# Minibinder mutations at a mixed surface of a cupin protein

The site on this cupin type-2 domain-containing protein from Gammaproteobacteria posed a problem of mixed chemistry. Nonpolar side chains on a strand and neighboring loops lay among acidic groups and exposed backbone, and covering the former risked stripping water from the latter. All structures and binding changes reported here were computed, not measured.

Target sequence: MNAKRNITTLIASGLLALSSLLPMAAQAGDHGAPTKAFTYAMDDNRLEWMNCPAFFAKGCQLAILQGDPSKPNSDVIFKTPGNYDLPEHWHSSAERMILIAGELDLSYEGQPTINIKPGMYIYGPAKLPHSGRCVSAEPCQLFIAFEGPLDAHEGHGH

Starting design, a 77-residue minibinder and the first running best: DEEKERNKRAAEEALKMLEAYYKKYGGKMSFSARYLHYQLKILIPKVDNFTEEEVELFYQYYGEFYERHYKKYLKEQ

Backbone model:
């Protein structure tokens, strides 16, 4: 019962431990299924900003923090200028949101306008039309986790 | 009509662009390339029945993909 089999030789391993200090590789190669923890500092050089759908007025931007937008569970930052109107729209996916900066009014169909301040959580149901406004002079920044694929549709759709 | 025919030709061109780009880069696409590729993949099959919104979005995403990603691909060919 004395299985002293493999002890010795395999140990060249000590060499390999040091190669693990290269943390950036996971970020570069795979946006859809990260296998290591990572963080973002919020500055322009670290985020890939895209224009919002064209039915939004100019100045609206979004950036994907992680996930494949064609699949469930993408995380994004949605950013607007201050004093900016959000047109009525809806998503096929529910949105789990926290306001990071600014002050945002949101109006979901059939509900009173909700005033959102930094640190407040919002759950936006799938297919529920909503409009809004960044009412602060400074930009609004909204963290959004999409439950399903990433999309946006103008107006009262569904 | 003339608009529907133009949109149809543009969708065929966009599809060829997406297929060529995906063949070369596949899972190595940036976030913006993946986002625009996905949005165009949703819109292109609807071309015969685009709403006004879908026309606007299609040309936005086609133009943005072309300018941000496809021009570089063409230079490398």
């Amino acid at each position: 019962m004395n299985a002293k089999r493999n002890i010795t030789t395999l140990i060249a391993s000590g060499l390999l431990a040091l190669s693990s200090l290269l943390p950036m590789a996971a970020q570069a190669g795979d946006h859809g299924a990260p296998t290591k923890a990572f963080t973002y500092a919020m500055d322009d050089n670290r985020l890939e900003w895209m224009n919002c759908p064209a039915f939004f007025a100019k100045g609206c931007q979004l950036a994907i923090l992680q996930g494949d937008p064609s699949k469930p569970n993408s995380d994004v930052i949605f950013k607007t200028p201050g004093n900016y109107d959000l047109p009525e729209h809806w998503h096929s996916s529910a949105e789990r949101m926290i306001l990071i900066a600014g002050e945002l009014d949101l109006s979901y169909e059939g509900q009173p306008t909700i005033n959102i301040k930094p640190g407040m959580y919002i759950y936006g149901p799938a297919k529920l039309p909503h409009s809004g406004r960044c009412v602060s002079a400074e930009p609004c920044q909204l963290f959004i986790a999409f439950e399903g694929p990433l999309d946006a549709h103008e107006g009262h759709g569904h | 009509d003339e608009e529907k025919e133009r949109n149809k030709r543009a969708a065929e061109e966009a599809l060829k662009m997406l297929e060529a780009y995906y063949k070369k880069y596949g899972g190595k696409m940036s976030f913006s390339a993946r986002y625009l590729h996905y949005q165009l993949k949703i819109l292109i099959p609807k071309v015969d029945n685009f709403t006004e919104e879908e026309v606007e979005l299609f040309y936005q995403y086609y133009g943005e993909f072309y300018e941000r990603h496809y021009k570089k691909y063409l230079k490398e060919q």

## 1. Binder position 39

With glutamine 39 to leucine, predicted binding was far looser than in the running best. Gln39, on the binder's second helix, had hydrogen-bonded to the backbone of target Leu150. Leucine's side chain cannot make that bond, which may explain why no reliable bound structure emerged.

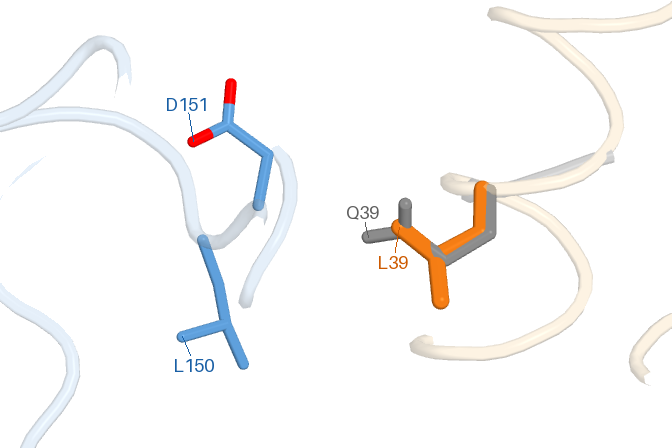
Glutamine 39 to leucine, overlaid on the earlier pose near target Leu150 and Asp151, with the old side chain gray, the new orange and target residues blue. In every panel, a dashed line is a polar contact in that particular model; the description keeps to bonds found in a majority of the models.

## 2. Binder position 31

Judged against the running best, phenylalanine 31 to lysine conferred improved predicted binding and was kept. Phe31, on the second helix, had rested against target Ile64, Leu65 and Gln66. Lysine retained the first two contacts and hydrogen-bonded to target Tyr40 and, through backbone, Glu48. Its hydrocarbon stem and polar tip plausibly suited this boundary. The binder also shifted: its Tyr35 reached target Leu62 and Ile64, while its Arg68 lost a salt bridge to Glu48.

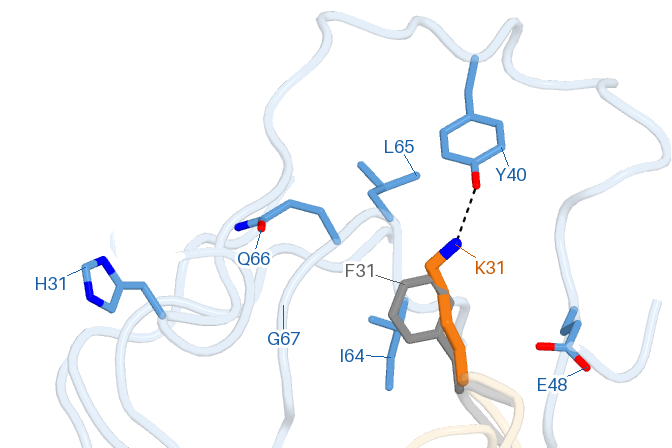
Phenylalanine 31 to lysine, with target Tyr40, Glu48, Ile64, Leu65 and Gln66.

## 3. Binder position 35

Tyrosine 35 to histidine made for a far worse binder in the model. From the second helix, Tyr35 had covered target Met50, Leu62, Ile64, Pro69 and Leu150. Histidine gave no dependable pose, suggesting that its smaller, more polar ring matched this hydrophobic patch poorly.

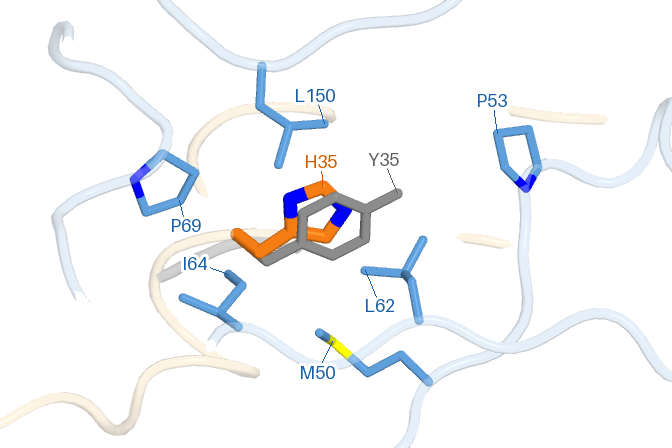
Tyrosine 35 to histidine, overlaid on the earlier pose near target Met50, Leu62, Ile64, Pro69 and Leu150.

## 4. Binder position 56

Glutamate 56 to aspartate left predicted binding on par with the running best, which stood. Glu56, on the third helix, had lain against target Ala54, whereas the shorter aspartate only grazed it. Binder Tyr35 also lost contact with target Leu62, at no evident cost.

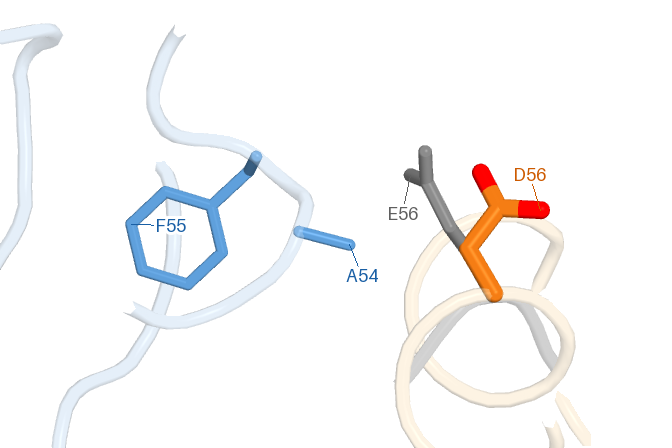
Glutamate 56 to aspartate, with target Ala54 and Phe55.

## 5. Binder position 42

Relative to the running best, isoleucine 42 to phenylalanine diminished predicted binding. Neither residue at this second-helix position touched the target consistently. Binder Tyr38, one turn away, lost contact with target Pro149, but the contacts offered no clear cause.

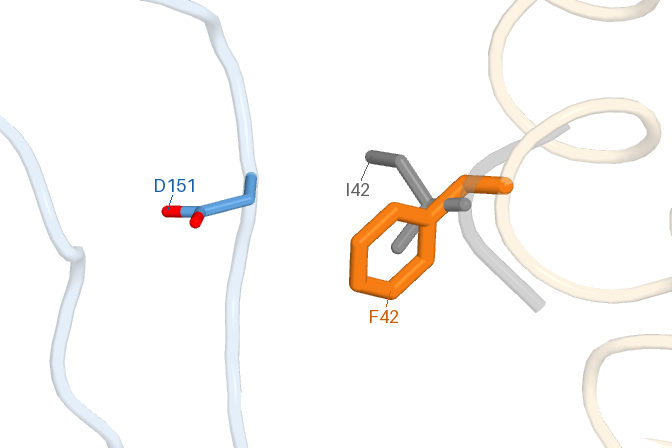
Isoleucine 42 to phenylalanine, with target Asp151.

## 6. Binder position 42

Isoleucine 42 to valine made for a better predicted binder and became the running best. Valine likewise formed no lasting target contact, and binder Tyr38 again left target Pro149, so that loss could not distinguish the two outcomes. The size trend hinted at an indirect preference for less bulk.

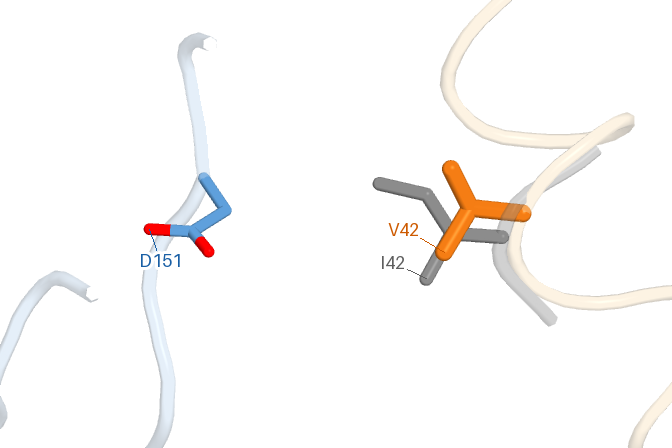
Isoleucine 42 to valine, with target Asp151.

## 7. Binder positions 15 and 34

With leucine 15 to glutamate and arginine 34 to lysine, modelled binding was looser than in the running best. Position 15, on the first helix, lacked stable target contacts before and after. On the second helix, Lys34 lost arginine's packing against target Asp68 and Pro69. This design could not separate the two effects.

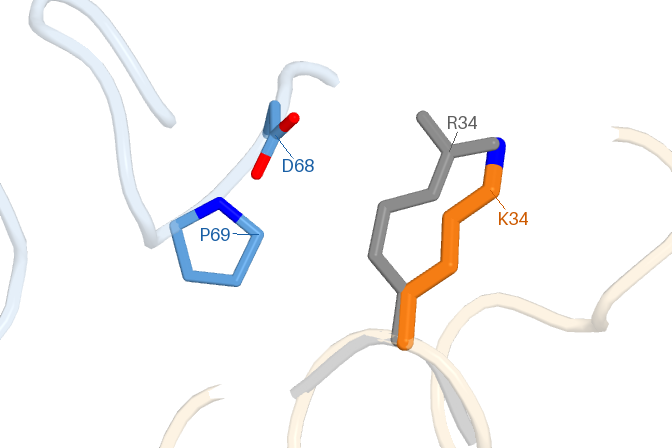
Arginine 34 to lysine, with target Asp68 and Pro69.

## 8. Binder positions 32 and 35

Serine 32 to alanine with tyrosine 35 to phenylalanine conferred greatly diminished predicted binding. Ala32, on the second helix, still touched target Glu48 and Met50 but lost both of serine's hydrogen bonds to Glu48. Phe35 lost target Leu62 and Ile64 as the binder shifted. Either mutation could have been responsible, and a salt bridge gained between binder Arg34 and target Asp68 did not compensate.

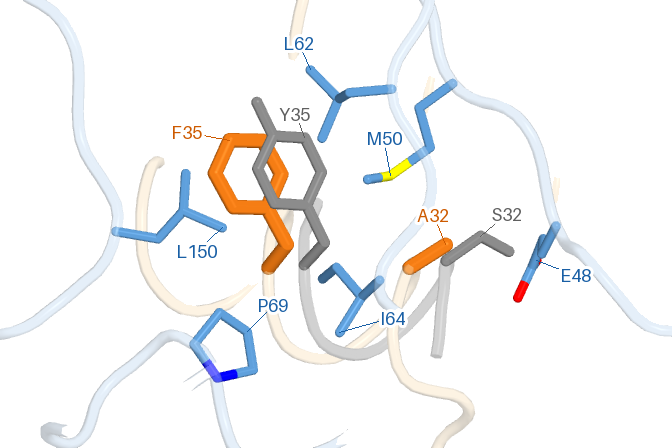
Serine 32 to alanine and tyrosine 35 to phenylalanine, with target Glu48, Met50, Leu62, Ile64, Pro69 and Leu150.

## 9. Binder position 32

Serine 32 to aspartate made for a far worse predicted binder. Serine had hydrogen-bonded to target Glu48 and nestled against Met50, whereas aspartate yielded no credible complex. Replacing a hydroxyl donor with a carboxylate beside Glu48 probably exchanged attraction for repulsion.

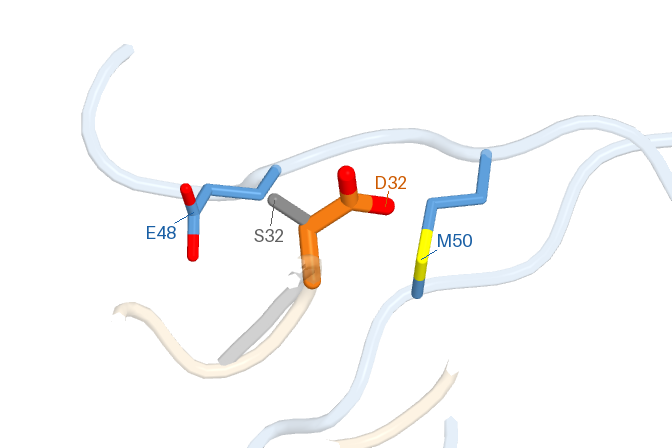
Serine 32 to aspartate, overlaid on the earlier pose near target Glu48 and Met50.

## 10. Binder positions 35 and 68

With tyrosine 35 to phenylalanine and arginine 68 to alanine, expected binding was far looser than in the running best. The pose moved, and Phe35 lost target Leu62. On the third helix, Ala68 gave up arginine's hydrogen bond to the backbone of target Trp49. Both designs containing Phe35 had now scored poorly, although neither isolated it.

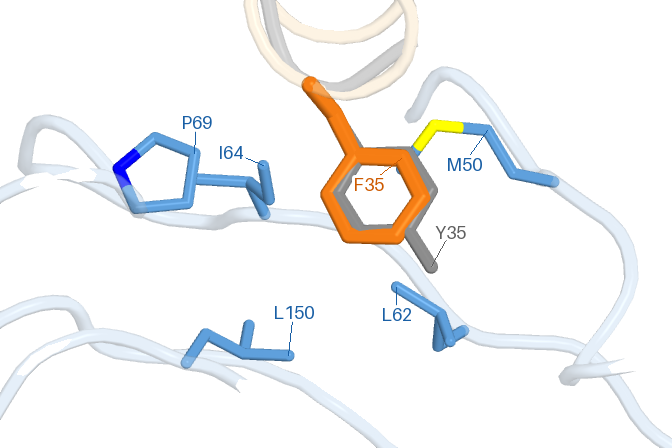
Tyrosine 35 to phenylalanine, with the old binder overlaid on the new pose near target Met50, Leu62, Ile64, Pro69 and Leu150.

## 11. Binder position 34

Judged against the running best, arginine 34 to lysine alone conferred little change in predicted binding and was not kept. Lysine held target Pro69 but released Asp68, while binder Tyr38 regained target Pro149. This tolerance implicated Glu15, alone or in combination, in the decline of design 7, perhaps through disturbed packing within the binder.

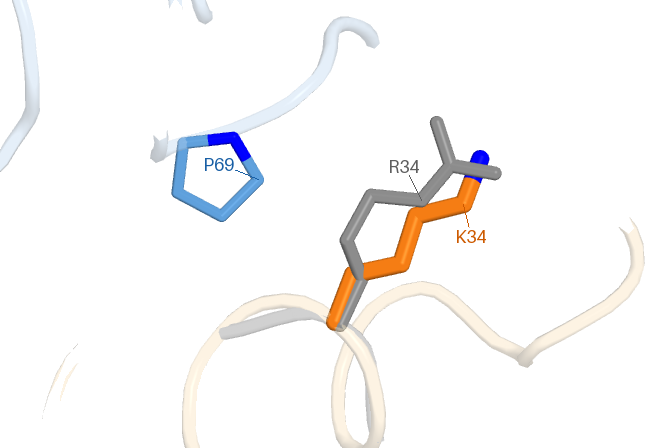
Arginine 34 to lysine, with the old binder overlaid on the new pose near target Pro69.

## 12. Binder position 56

Glutamate 56 to arginine made for an essentially unchanged binder in the model and was set aside. Packing against target Ala54 gave way to glancing contact with Ala54, Phe55 and Glu154. Despite the reversed charge, no salt bridge formed with Glu154.

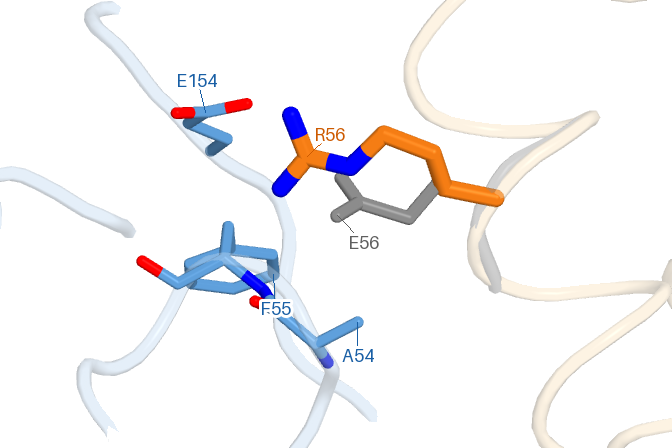
Glutamate 56 to arginine, with target Ala54, Phe55 and Glu154.

## 13. Binder position 56

With glutamate 56 to valine, predicted binding matched the running best, which was retained. Valine only brushed target Ala54, where glutamate had packed, and presumably buried too little surface to benefit from being nonpolar.

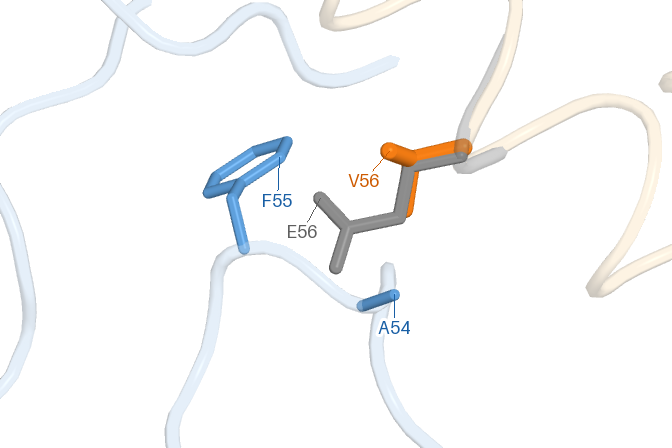
Glutamate 56 to valine, with target Ala54 and Phe55.

## 14. Binder position 56

Glutamate 56 to aspartate, now alongside Val42, conferred no appreciable change in predicted binding and was not adopted. Contact with target Ala54 again became marginal. Tolerance of acidic, basic and nonpolar residues suggested a peripheral position.

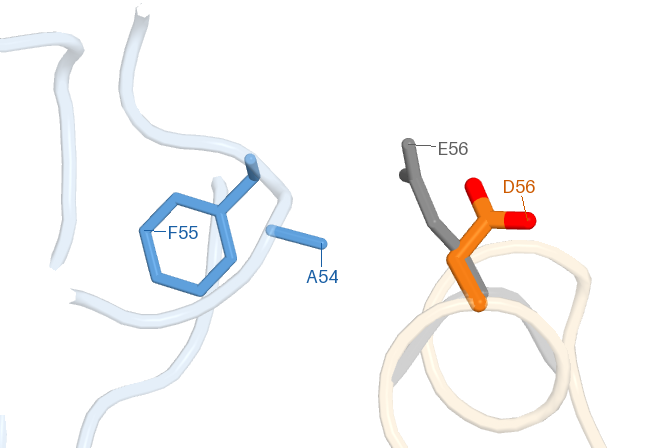
Glutamate 56 to aspartate, with target Ala54 and Phe55.

## 15. Binder positions 34 and 36

Arginine 34 to lysine with leucine 36 to tyrosine made for a better predicted binder, and both were carried forward. On the second helix, Leu36 had scarcely reached target Met50, whereas Tyr36 packed against it. Binder Tyr35 lost target Pro69. As in design 11, Lys34 held only Pro69, and binder Tyr38 recovered target Pro149. Since Lys34 alone had been neutral, the gain probably involved Tyr36, untested by itself; aromatic rings commonly pack well against methionine.

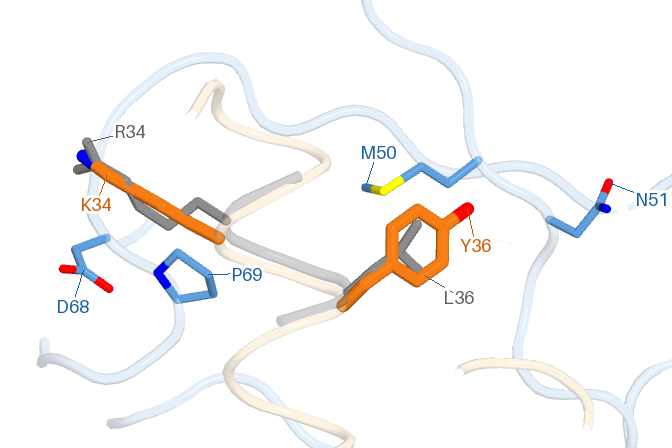
Arginine 34 to lysine and leucine 36 to tyrosine, with target Met50, Asn51, Asp68 and Pro69.

## 16. Binder position 35

With tyrosine 35 to leucine, computed binding was far looser than in the running best. Leucine kept target Met50, Ile64 and Leu150 and added Pro69, but missed Leu62. Binder Lys31 also lost its backbone hydrogen bond to target Glu48, and binder Tyr38 and Leu57 left target Pro69 and Ala54, respectively. Hydrophobicity alone appeared insufficient; tyrosine's length and shape may have helped seat the surrounding interface.

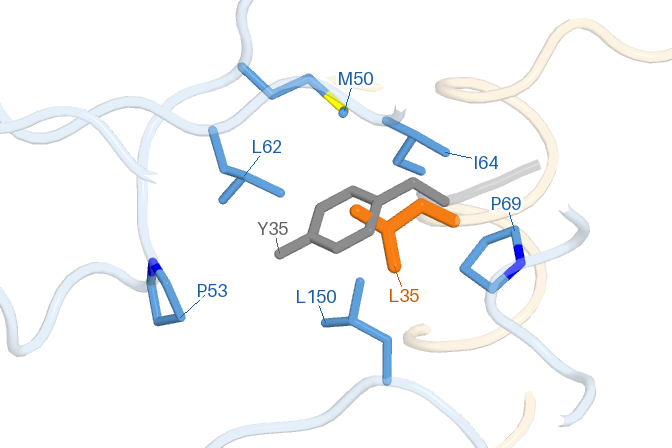
Tyrosine 35 to leucine, with target Met50, Pro53, Leu62, Ile64, Pro69 and Leu150.

## 17. Binder position 64

Judged against the running best, glutamate 64 to asparagine conferred diminished predicted binding. Glu64, on the third helix, had hydrogen-bonded to target Asn51. Asparagine, shorter and uncharged, made no persistent contact, probably for lack of reach. Binder Tyr35 regained target Pro69 without offsetting the loss.

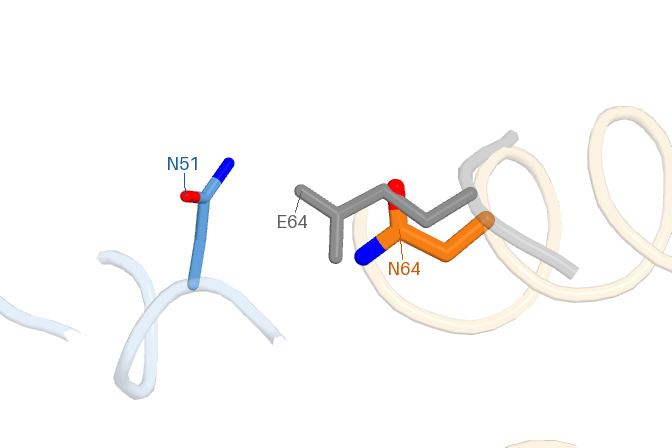
Glutamate 64 to asparagine, with target Asn51.

## Final design and target preferences

Design 15 was the overall best, carrying Lys31, Lys34, Tyr36 and Val42. It had a confidently modelled interface and was predicted to bind far better than the starting design.

Final sequence: DEEKERNKRAAEEALKMLEAYYKKYGGKMSKSAKYYHYQLKVLIPKVDNFTEEEVELFYQYYGEFYERHYKKYLKEQ

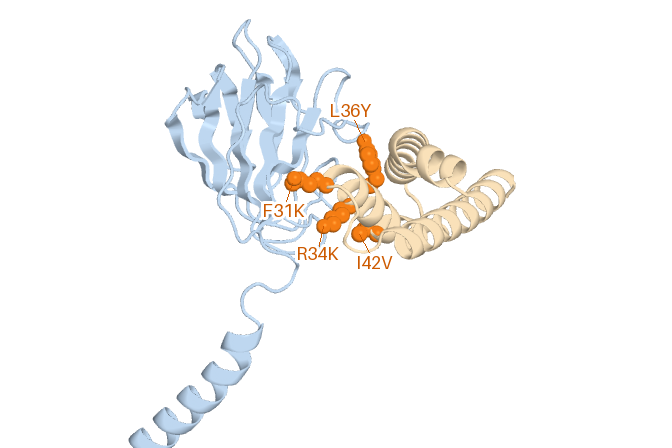
The final complex, with the target pale blue, the binder pale orange and side chains that differ from the start as orange spheres.

On the binder's second helix, the predictions favored tyrosine at 35 over the target's hydrophobic patch and probably an aromatic ring at 36 against Met50. Around these, they favored polar partners: Lys31 for target Tyr40 and Glu48, a small neutral donor such as Ser32 for Glu48, and Gln39 for the Leu150 backbone. Valine was preferred at 42, without direct contact.

On the third helix, they favored glutamate at 64, long enough to reach target Asn51. Binder Leu57, Gln60 and Arg68 engaged the target loop from Trp49 to Phe55, as binder Tyr38 did Pro69, Ser70 and Pro149, but none was tested alone. Position 56 accepted varied chemistry, and 34 accepted either arginine or lysine.

The predictions argued against replacing Tyr35, placing an acid at 32, swapping Gln39 for a nonpolar residue, adding bulk at 42, shortening the side chain at 64 and, less certainly, introducing glutamate at 15.